Client: The target is a bacterial DUF2158 domain-containing protein.

Target sequence: MVSKEVYVVGDIVVLRSGGPNMTVNEVITESYKGKDGLCKESYFCQWFVNSRLESGLFSQESLLNMSL

Starting minibinder: SNESPGARMRRQKRQIKAFRSTMREFKEAIRVLEAKLASLLTSGSGTGAQIAEVKRQIREVKALRQKVQNNFRRHMEADGLGRLAAAILQ

In silico complex, binder last:
């Protein structure tokens, strides 16, 4: 059993590979078929480039929590 | 959770710093969009579609800001820092 960080709407996150601070706008949960209801989360995140709002969808593994 | 007092303080400081930085980004983005909207309205050259799109973008940015502010308040309240959060949000 591996404990994973779970992000919530409004969290400030960054890509593990680097980049700007992003905000979590939506958590998208996918159920694994044929199993005990296991789920994987994806995160619709937004950030600014020259004051323009950009968006992306990221896996849990790709993110670090910056709101710490 | 089994967080030491020192680790907790460092986490709270990072949280506040990240929040303030993000709020500055929201402020600037909203300022730019509102200036664009004002220009479209006063110049008379803006189409209805252009005006509607800028208004939509302002609503989108403000809605995201509200989500970030709500999240910040929740985290700070969970740490017993509700009054500090209220001061920062004001």
């Amino acid at each position: 059993m591996v404990s994973k960080e779970v992000y919530v709407v409004g969290d400030i996150v960054v890509l593990r590979s680097g980049g700007p601070n992003m905000t979590v706008n939506e958590v998208i949960t996918e159920s694994y078929k044929g199993k005990d209801g296991l789920c994987k989360e994806s995160y619709f995140c937004q950030w600014f480039v020259n004051s323009r709002l950009e968006s992306g969808l990221f896996s849990q593994e790709s993110l670090l929590n910056m709101s710490l | 959770s089994n967080e030491s007092p020192g680790a907790r303080m460092r986490r709270q400081k990072r949280q506040i710093k990240a929040f303030r930085s993000t709020m500055r980004e929201f402020k600037e983005a909203i300022r730019v969009l509102e200036a664009k909207l004002a220009s479209l309205l006063t110049s008379g050259s803006g189409t209805g579609a252009q005006i509607a799109e800028v208004k939509r973008q302002i609503r989108e940015v403000k809605a995201l800001r509200q989500k970030v502010q709500n999240n910040f308040r929740r985290h700070m309240e969970a740490d017993g820092l509700g009054r500090l959060a209220a001061a920062i949000l004001q």

Consultant: All the structures and binding outcomes we discuss are predicted by a model, not measured.

Client: What does Q15M do in the binder's first helix?

Consultant: It is predicted to be neutral, so the starting design remains the parent, the one we build on. Gln15 rests against target Ser67 and Leu68. Methionine keeps only Ser67, while small contact shifts elsewhere bring no net benefit.

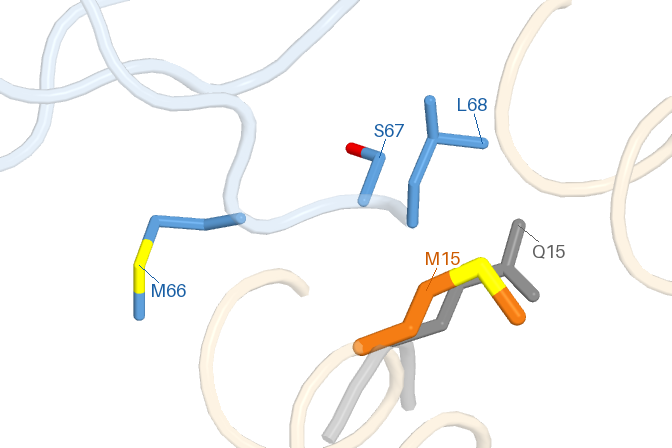
Q15M beside target Met66, Ser67 and Leu68, with the old side chain gray, the new one orange and target residues blue. In every panel, a dashed line is a polar contact in that particular model; the description keeps to bonds found in a majority of the models.

Client: And A29L, further along that helix?

Consultant: It is expected to hurt badly and is dropped. Ala29 sits against target Phe48 and Ser51. With leucine, the binder cannot be placed reliably, so there are no contacts to explain the result.

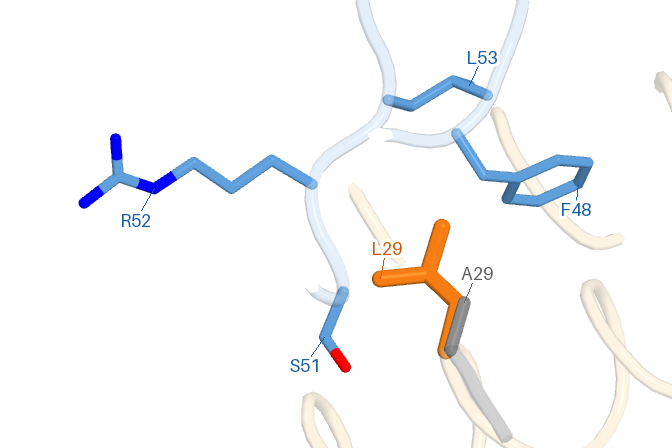
A29L with target Phe48, Ser51, Arg52 and Leu53.

Client: What about F26L?

Consultant: Predicted affinity decreases sharply, so Phe26 stays. Both side chains meet target Phe48, but binder Ala29 loses target Ser51 and binder Leu64 loses target Asn25. The aromatic ring may help seat both helices.

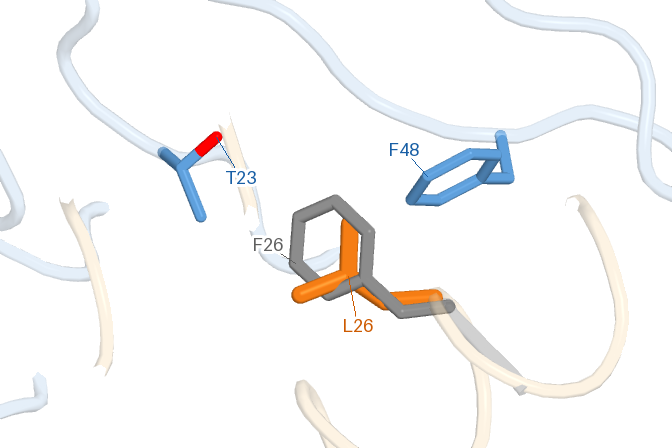
F26L near target Thr23 and Phe48.

Client: How does V61A fare in the second helix?

Consultant: It scores below the parent and is set aside. Valine nestles against target Phe48 and Leu53, whereas alanine only grazes Leu53, probably leaving this hydrophobic patch poorly covered.

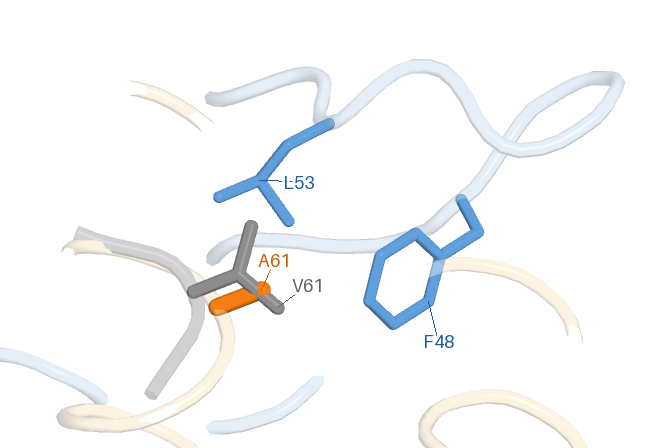
V61A facing target Phe48 and Leu53.

Client: What happens with E25N in the first helix?

Consultant: It is predicted to be strongly deleterious, so the binder keeps Glu25. Either residue touches target Phe48. Binder Lys67 loses its hydrogen bond to the backbone of target Asn25, but other contacts appear, leaving the cause uncertain.

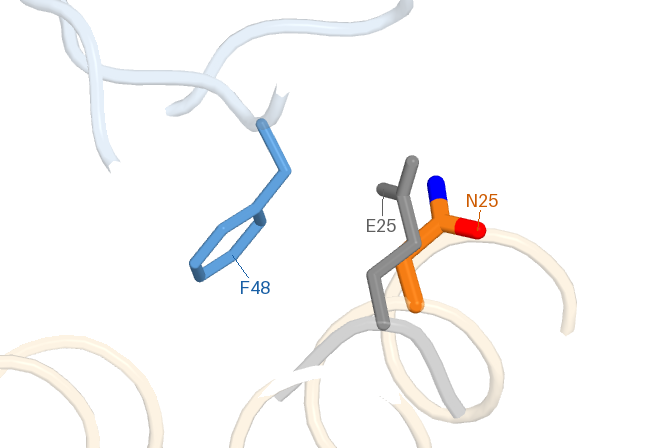
E25N alongside target Phe48.

Client: And T22N, a turn earlier?

Consultant: That scores far below the parent and is discarded. Asparagine, like threonine, contacts target Ile12, but binder Ala18 no longer does. A polar amide may suit this nonpolar neighbor less well than threonine's methyl-bearing branch.

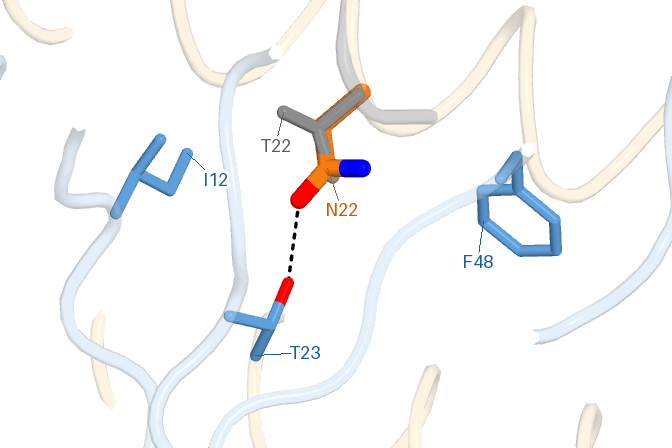
T22N among target Ile12, Thr23 and Phe48.

Client: Suppose a round combines E60I and V61H?

Consultant: The pair is predicted to be very damaging, and neither is kept. Glu60 hydrogen-bonds to target Gln46 and leans on Leu53; isoleucine merely brushes Leu53. His61 still meets target Phe48 and Leu53, though it may be too bulky or polar there. Binder Lys67 also loses its backbone hydrogen bond. Neither edit can be blamed alone.

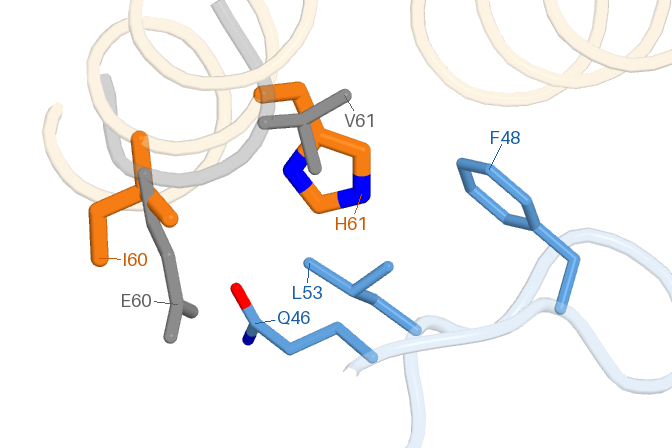
E60I and V61H with target Gln46, Phe48 and Leu53.

Client: What does H75R do in the second helix?

Consultant: Predicted affinity increases, and this becomes the parent. Histidine's hydrogen bond to target Asp11 gives way to a salt bridge, and the longer arginine also reaches target Ser67 and Leu68. Binder Arg14 and Ala18 pick up target Met66, and binder Val68 picks up Ile12, so the benefit may extend beyond charge pairing.

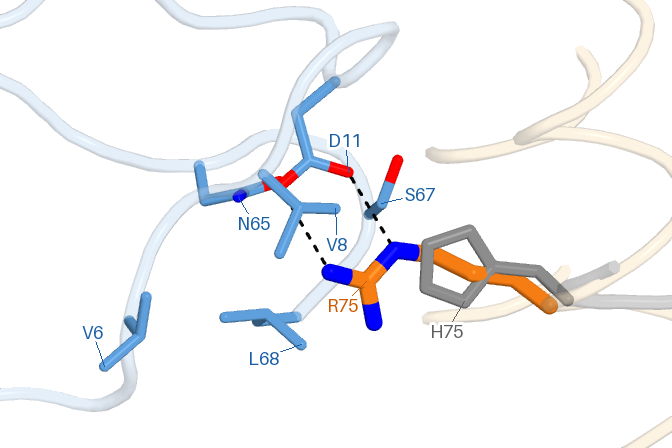
H75R amid target Val6, Val8, Asp11, Asn65, Ser67 and Leu68.

Client: How about E60Q?

Consultant: It is predicted to be tolerated, without gain, so Glu60 remains. Glutamine stays against target Leu53 but gives up the hydrogen bond to Gln46, suggesting that neither that bond nor the negative charge is essential.

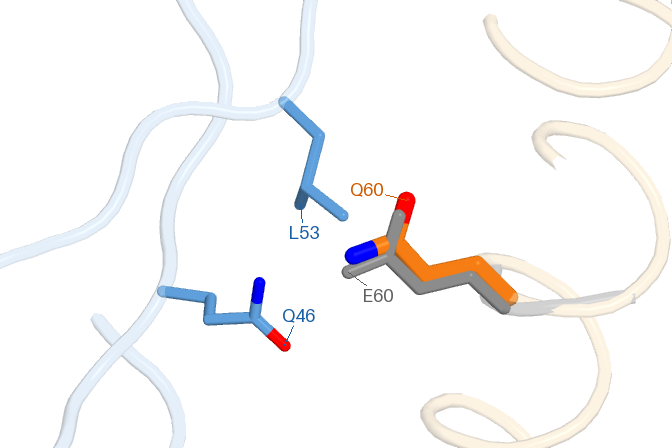
E60Q next to target Gln46 and Leu53.

Client: And R75M?

Consultant: It scores about level with the parent, which keeps Arg75. Methionine loses the salt bridge and the contacts with target Ser67 and Leu68, only skimming Asp11. Some first-helix contacts go too. These losses don't explain a neutral result, and they caution against crediting arginine's charge alone.

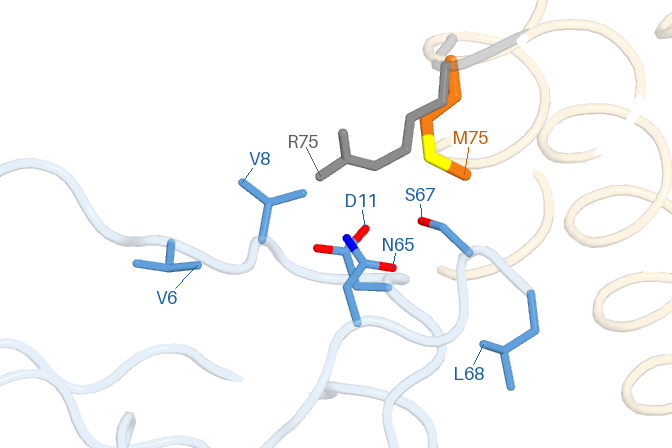
R75M with target Val6, Val8, Asp11, Asn65, Ser67 and Leu68.

Client: What comes of R11M with A29F, both in the first helix?

Consultant: Together they are predicted to be neutral and are not adopted. Met11 loses arginine's contact with target Leu68, which binder Gln12 now touches. Phe29 keeps target Phe48 and Ser51 and adds Leu53. Gains and losses may cancel, but bulk alone seems unlikely to explain the A29L result.

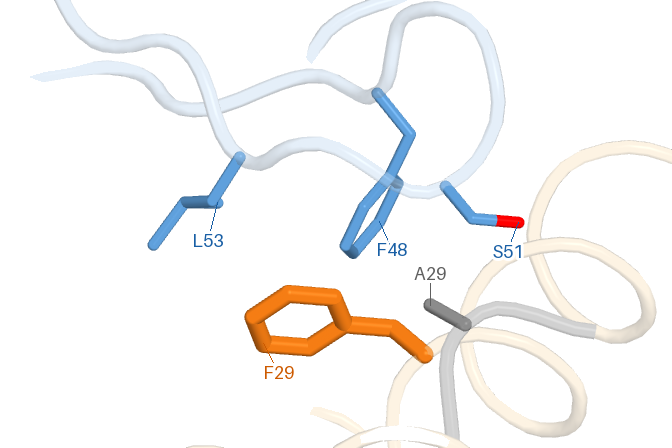
A29F beside target Phe48, Ser51 and Leu53.

Client: What about F26Q with R75K?

Consultant: This round is expected to hurt greatly, so the parent stands. Gln26 retains target Phe48 but loses Thr23, which Phe26 touches in this parent. Lys75 preserves the salt bridge to target Asp11 but misses Ser67 and Leu68. Given F26L and R75M, I suspect the missing ring, though this pair cannot establish that.

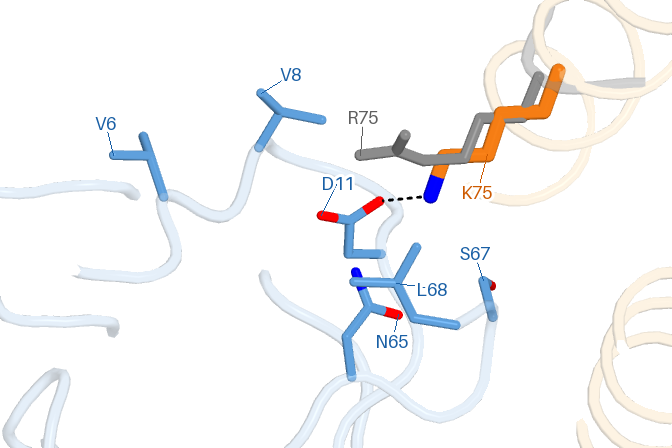
R75K near target Val6, Val8, Asp11, Asn65, Ser67 and Leu68.

Client: And E25K together with N71D?

Consultant: Predicted affinity decreases steeply, and both are dropped. Lys25 still lies against target Phe48. In the second helix, Asn71 hydrogen-bonds to target Asp11, whereas aspartate puts two negative charges close together. Repulsion is plausible, but the charge reversal at binder position 25 could also contribute.

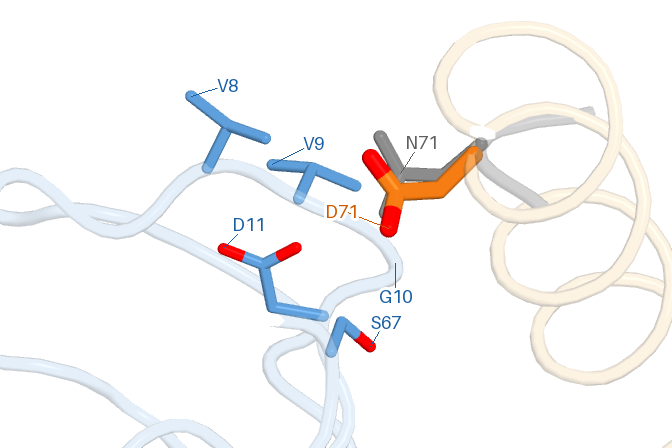
N71D with target Val8, Val9, Gly10, Asp11 and Ser67.

Client: How do Q15L and V68L fare, one on each helix?

Consultant: They are predicted to be beneficial, and both join the parent. Leu15 keeps glutamine's contact with target Ser67. Binder Leu68 holds target Ile12 and Thr23 but loses valine's contact with Gly10. Binder Thr22 trades target Ile12 for a hydrogen bond to Asn21, and binder Asn71 regains one to the backbone of target Val9. The helices may settle more favorably, but neither edit earns sole credit.

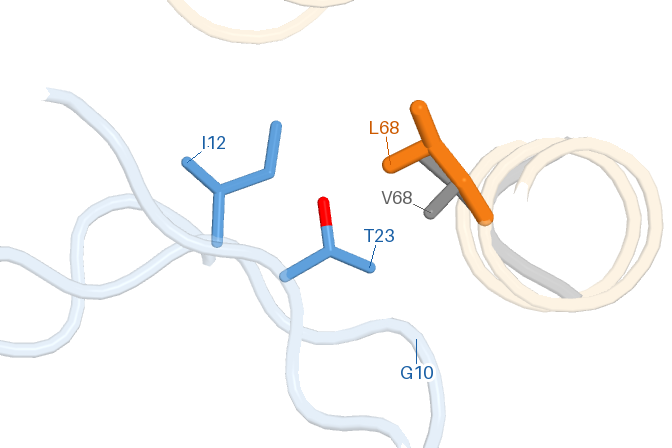
V68L facing target Gly10, Ile12 and Thr23.

Client: What does R74K do in the second helix?

Consultant: Predicted affinity hardly changes, so Arg74 stays. Arginine only grazes target Val9 and lysine makes no lasting contact, as might be expected at the interface's edge.

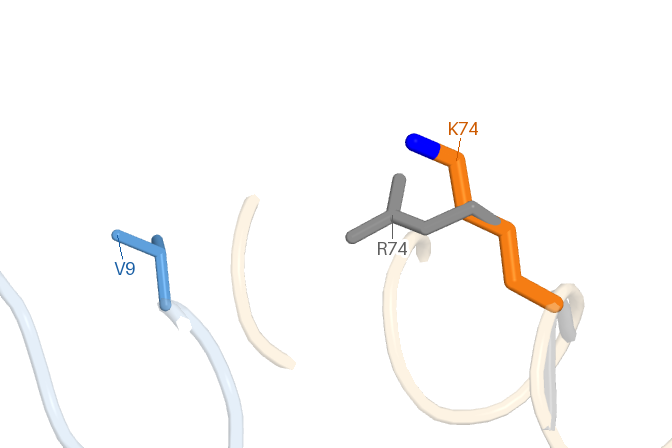
R74K near target Val9.

Client: And L68A in the binder?

Consultant: It is predicted to be tolerated, though the parent keeps leucine. Alanine loses target Ile12 and lightly touches Gly10 and Thr23, while binder Phe19 now meets Ile12, perhaps compensating. A large side chain seems unnecessary here.

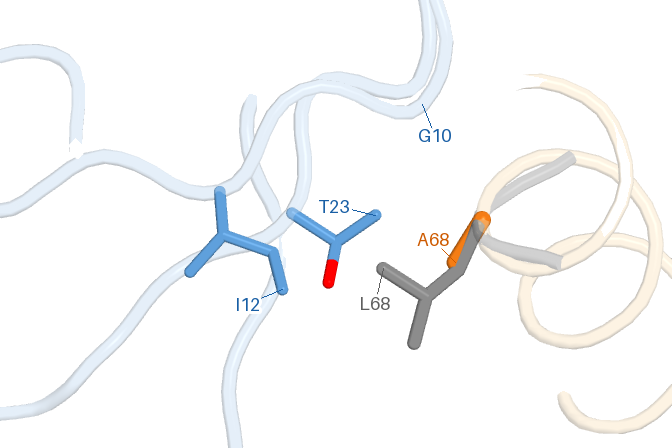
L68A with target Gly10, Ile12 and Thr23.

Client: What about L64K, a turn away?

Consultant: It is predicted to be severely damaging and is rejected. Leu64 lies across target Thr23, Asn25 and Gln46. Lysine hydrogen-bonds to the latter two and reaches Leu53, but leaves Thr23, while binder Glu60 loses its target contacts. The new bonds probably cannot repay the lost packing and the cost of partly burying a charge.

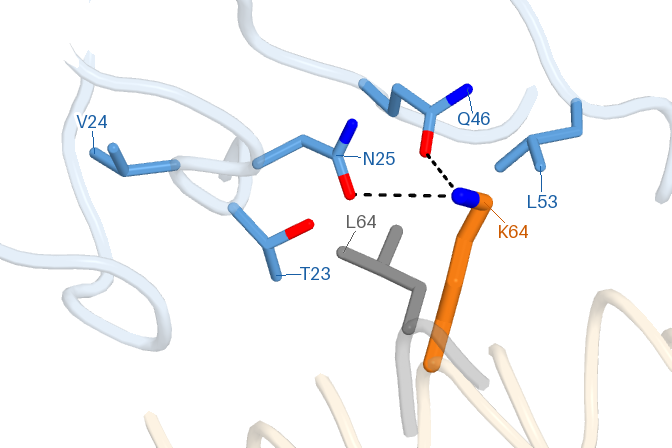
L64K among target Thr23, Val24, Asn25, Gln46 and Leu53.

Client: Which design comes out best overall?

Consultant: The one carrying Q15L, V68L and H75R. It scores far above the start, and its interface is modelled with confidence.

Its sequence: SNESPGARMRRQKRLIKAFRSTMREFKEAIRVLEAKLASLLTSGSGTGAQIAEVKRQIREVKALRQKLQNNFRRRMEADGLGRLAAAILQ

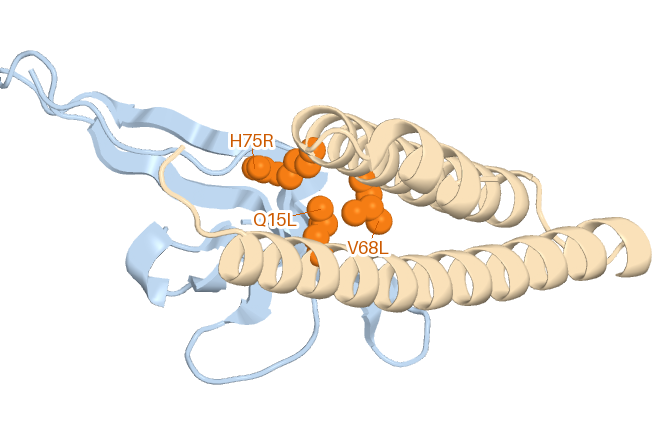
The final complex, with the target pale blue, the binder pale orange and side chains changed from the start as orange spheres.

Client: So what does this target want from a binder?

Consultant: The predictions favor two helices with a hydrophobic center over the target's strands: aromatic Phe26 against target Phe48, branched Val61 against target Phe48 and Leu53, and nonpolar Leu64 across target Thr23, Asn25 and Gln46. They also favor keeping binder Thr22 and Glu25 over asparagine.

Near target Asp11, they favor arginine over histidine at binder position 75, with methionine about as good, and probably a neutral hydrogen-bonding residue at 71. Leucines at binder positions 15 and 68 help as a pair, although 68 accepts alanine. Positions 60 and 74 tolerate conservative swaps.

In the binder, the predictions argue against removing the ring at 26, shrinking 61, placing leucine at 29 or lysine at 64, and, less certainly, putting a negative charge beside target Asp11.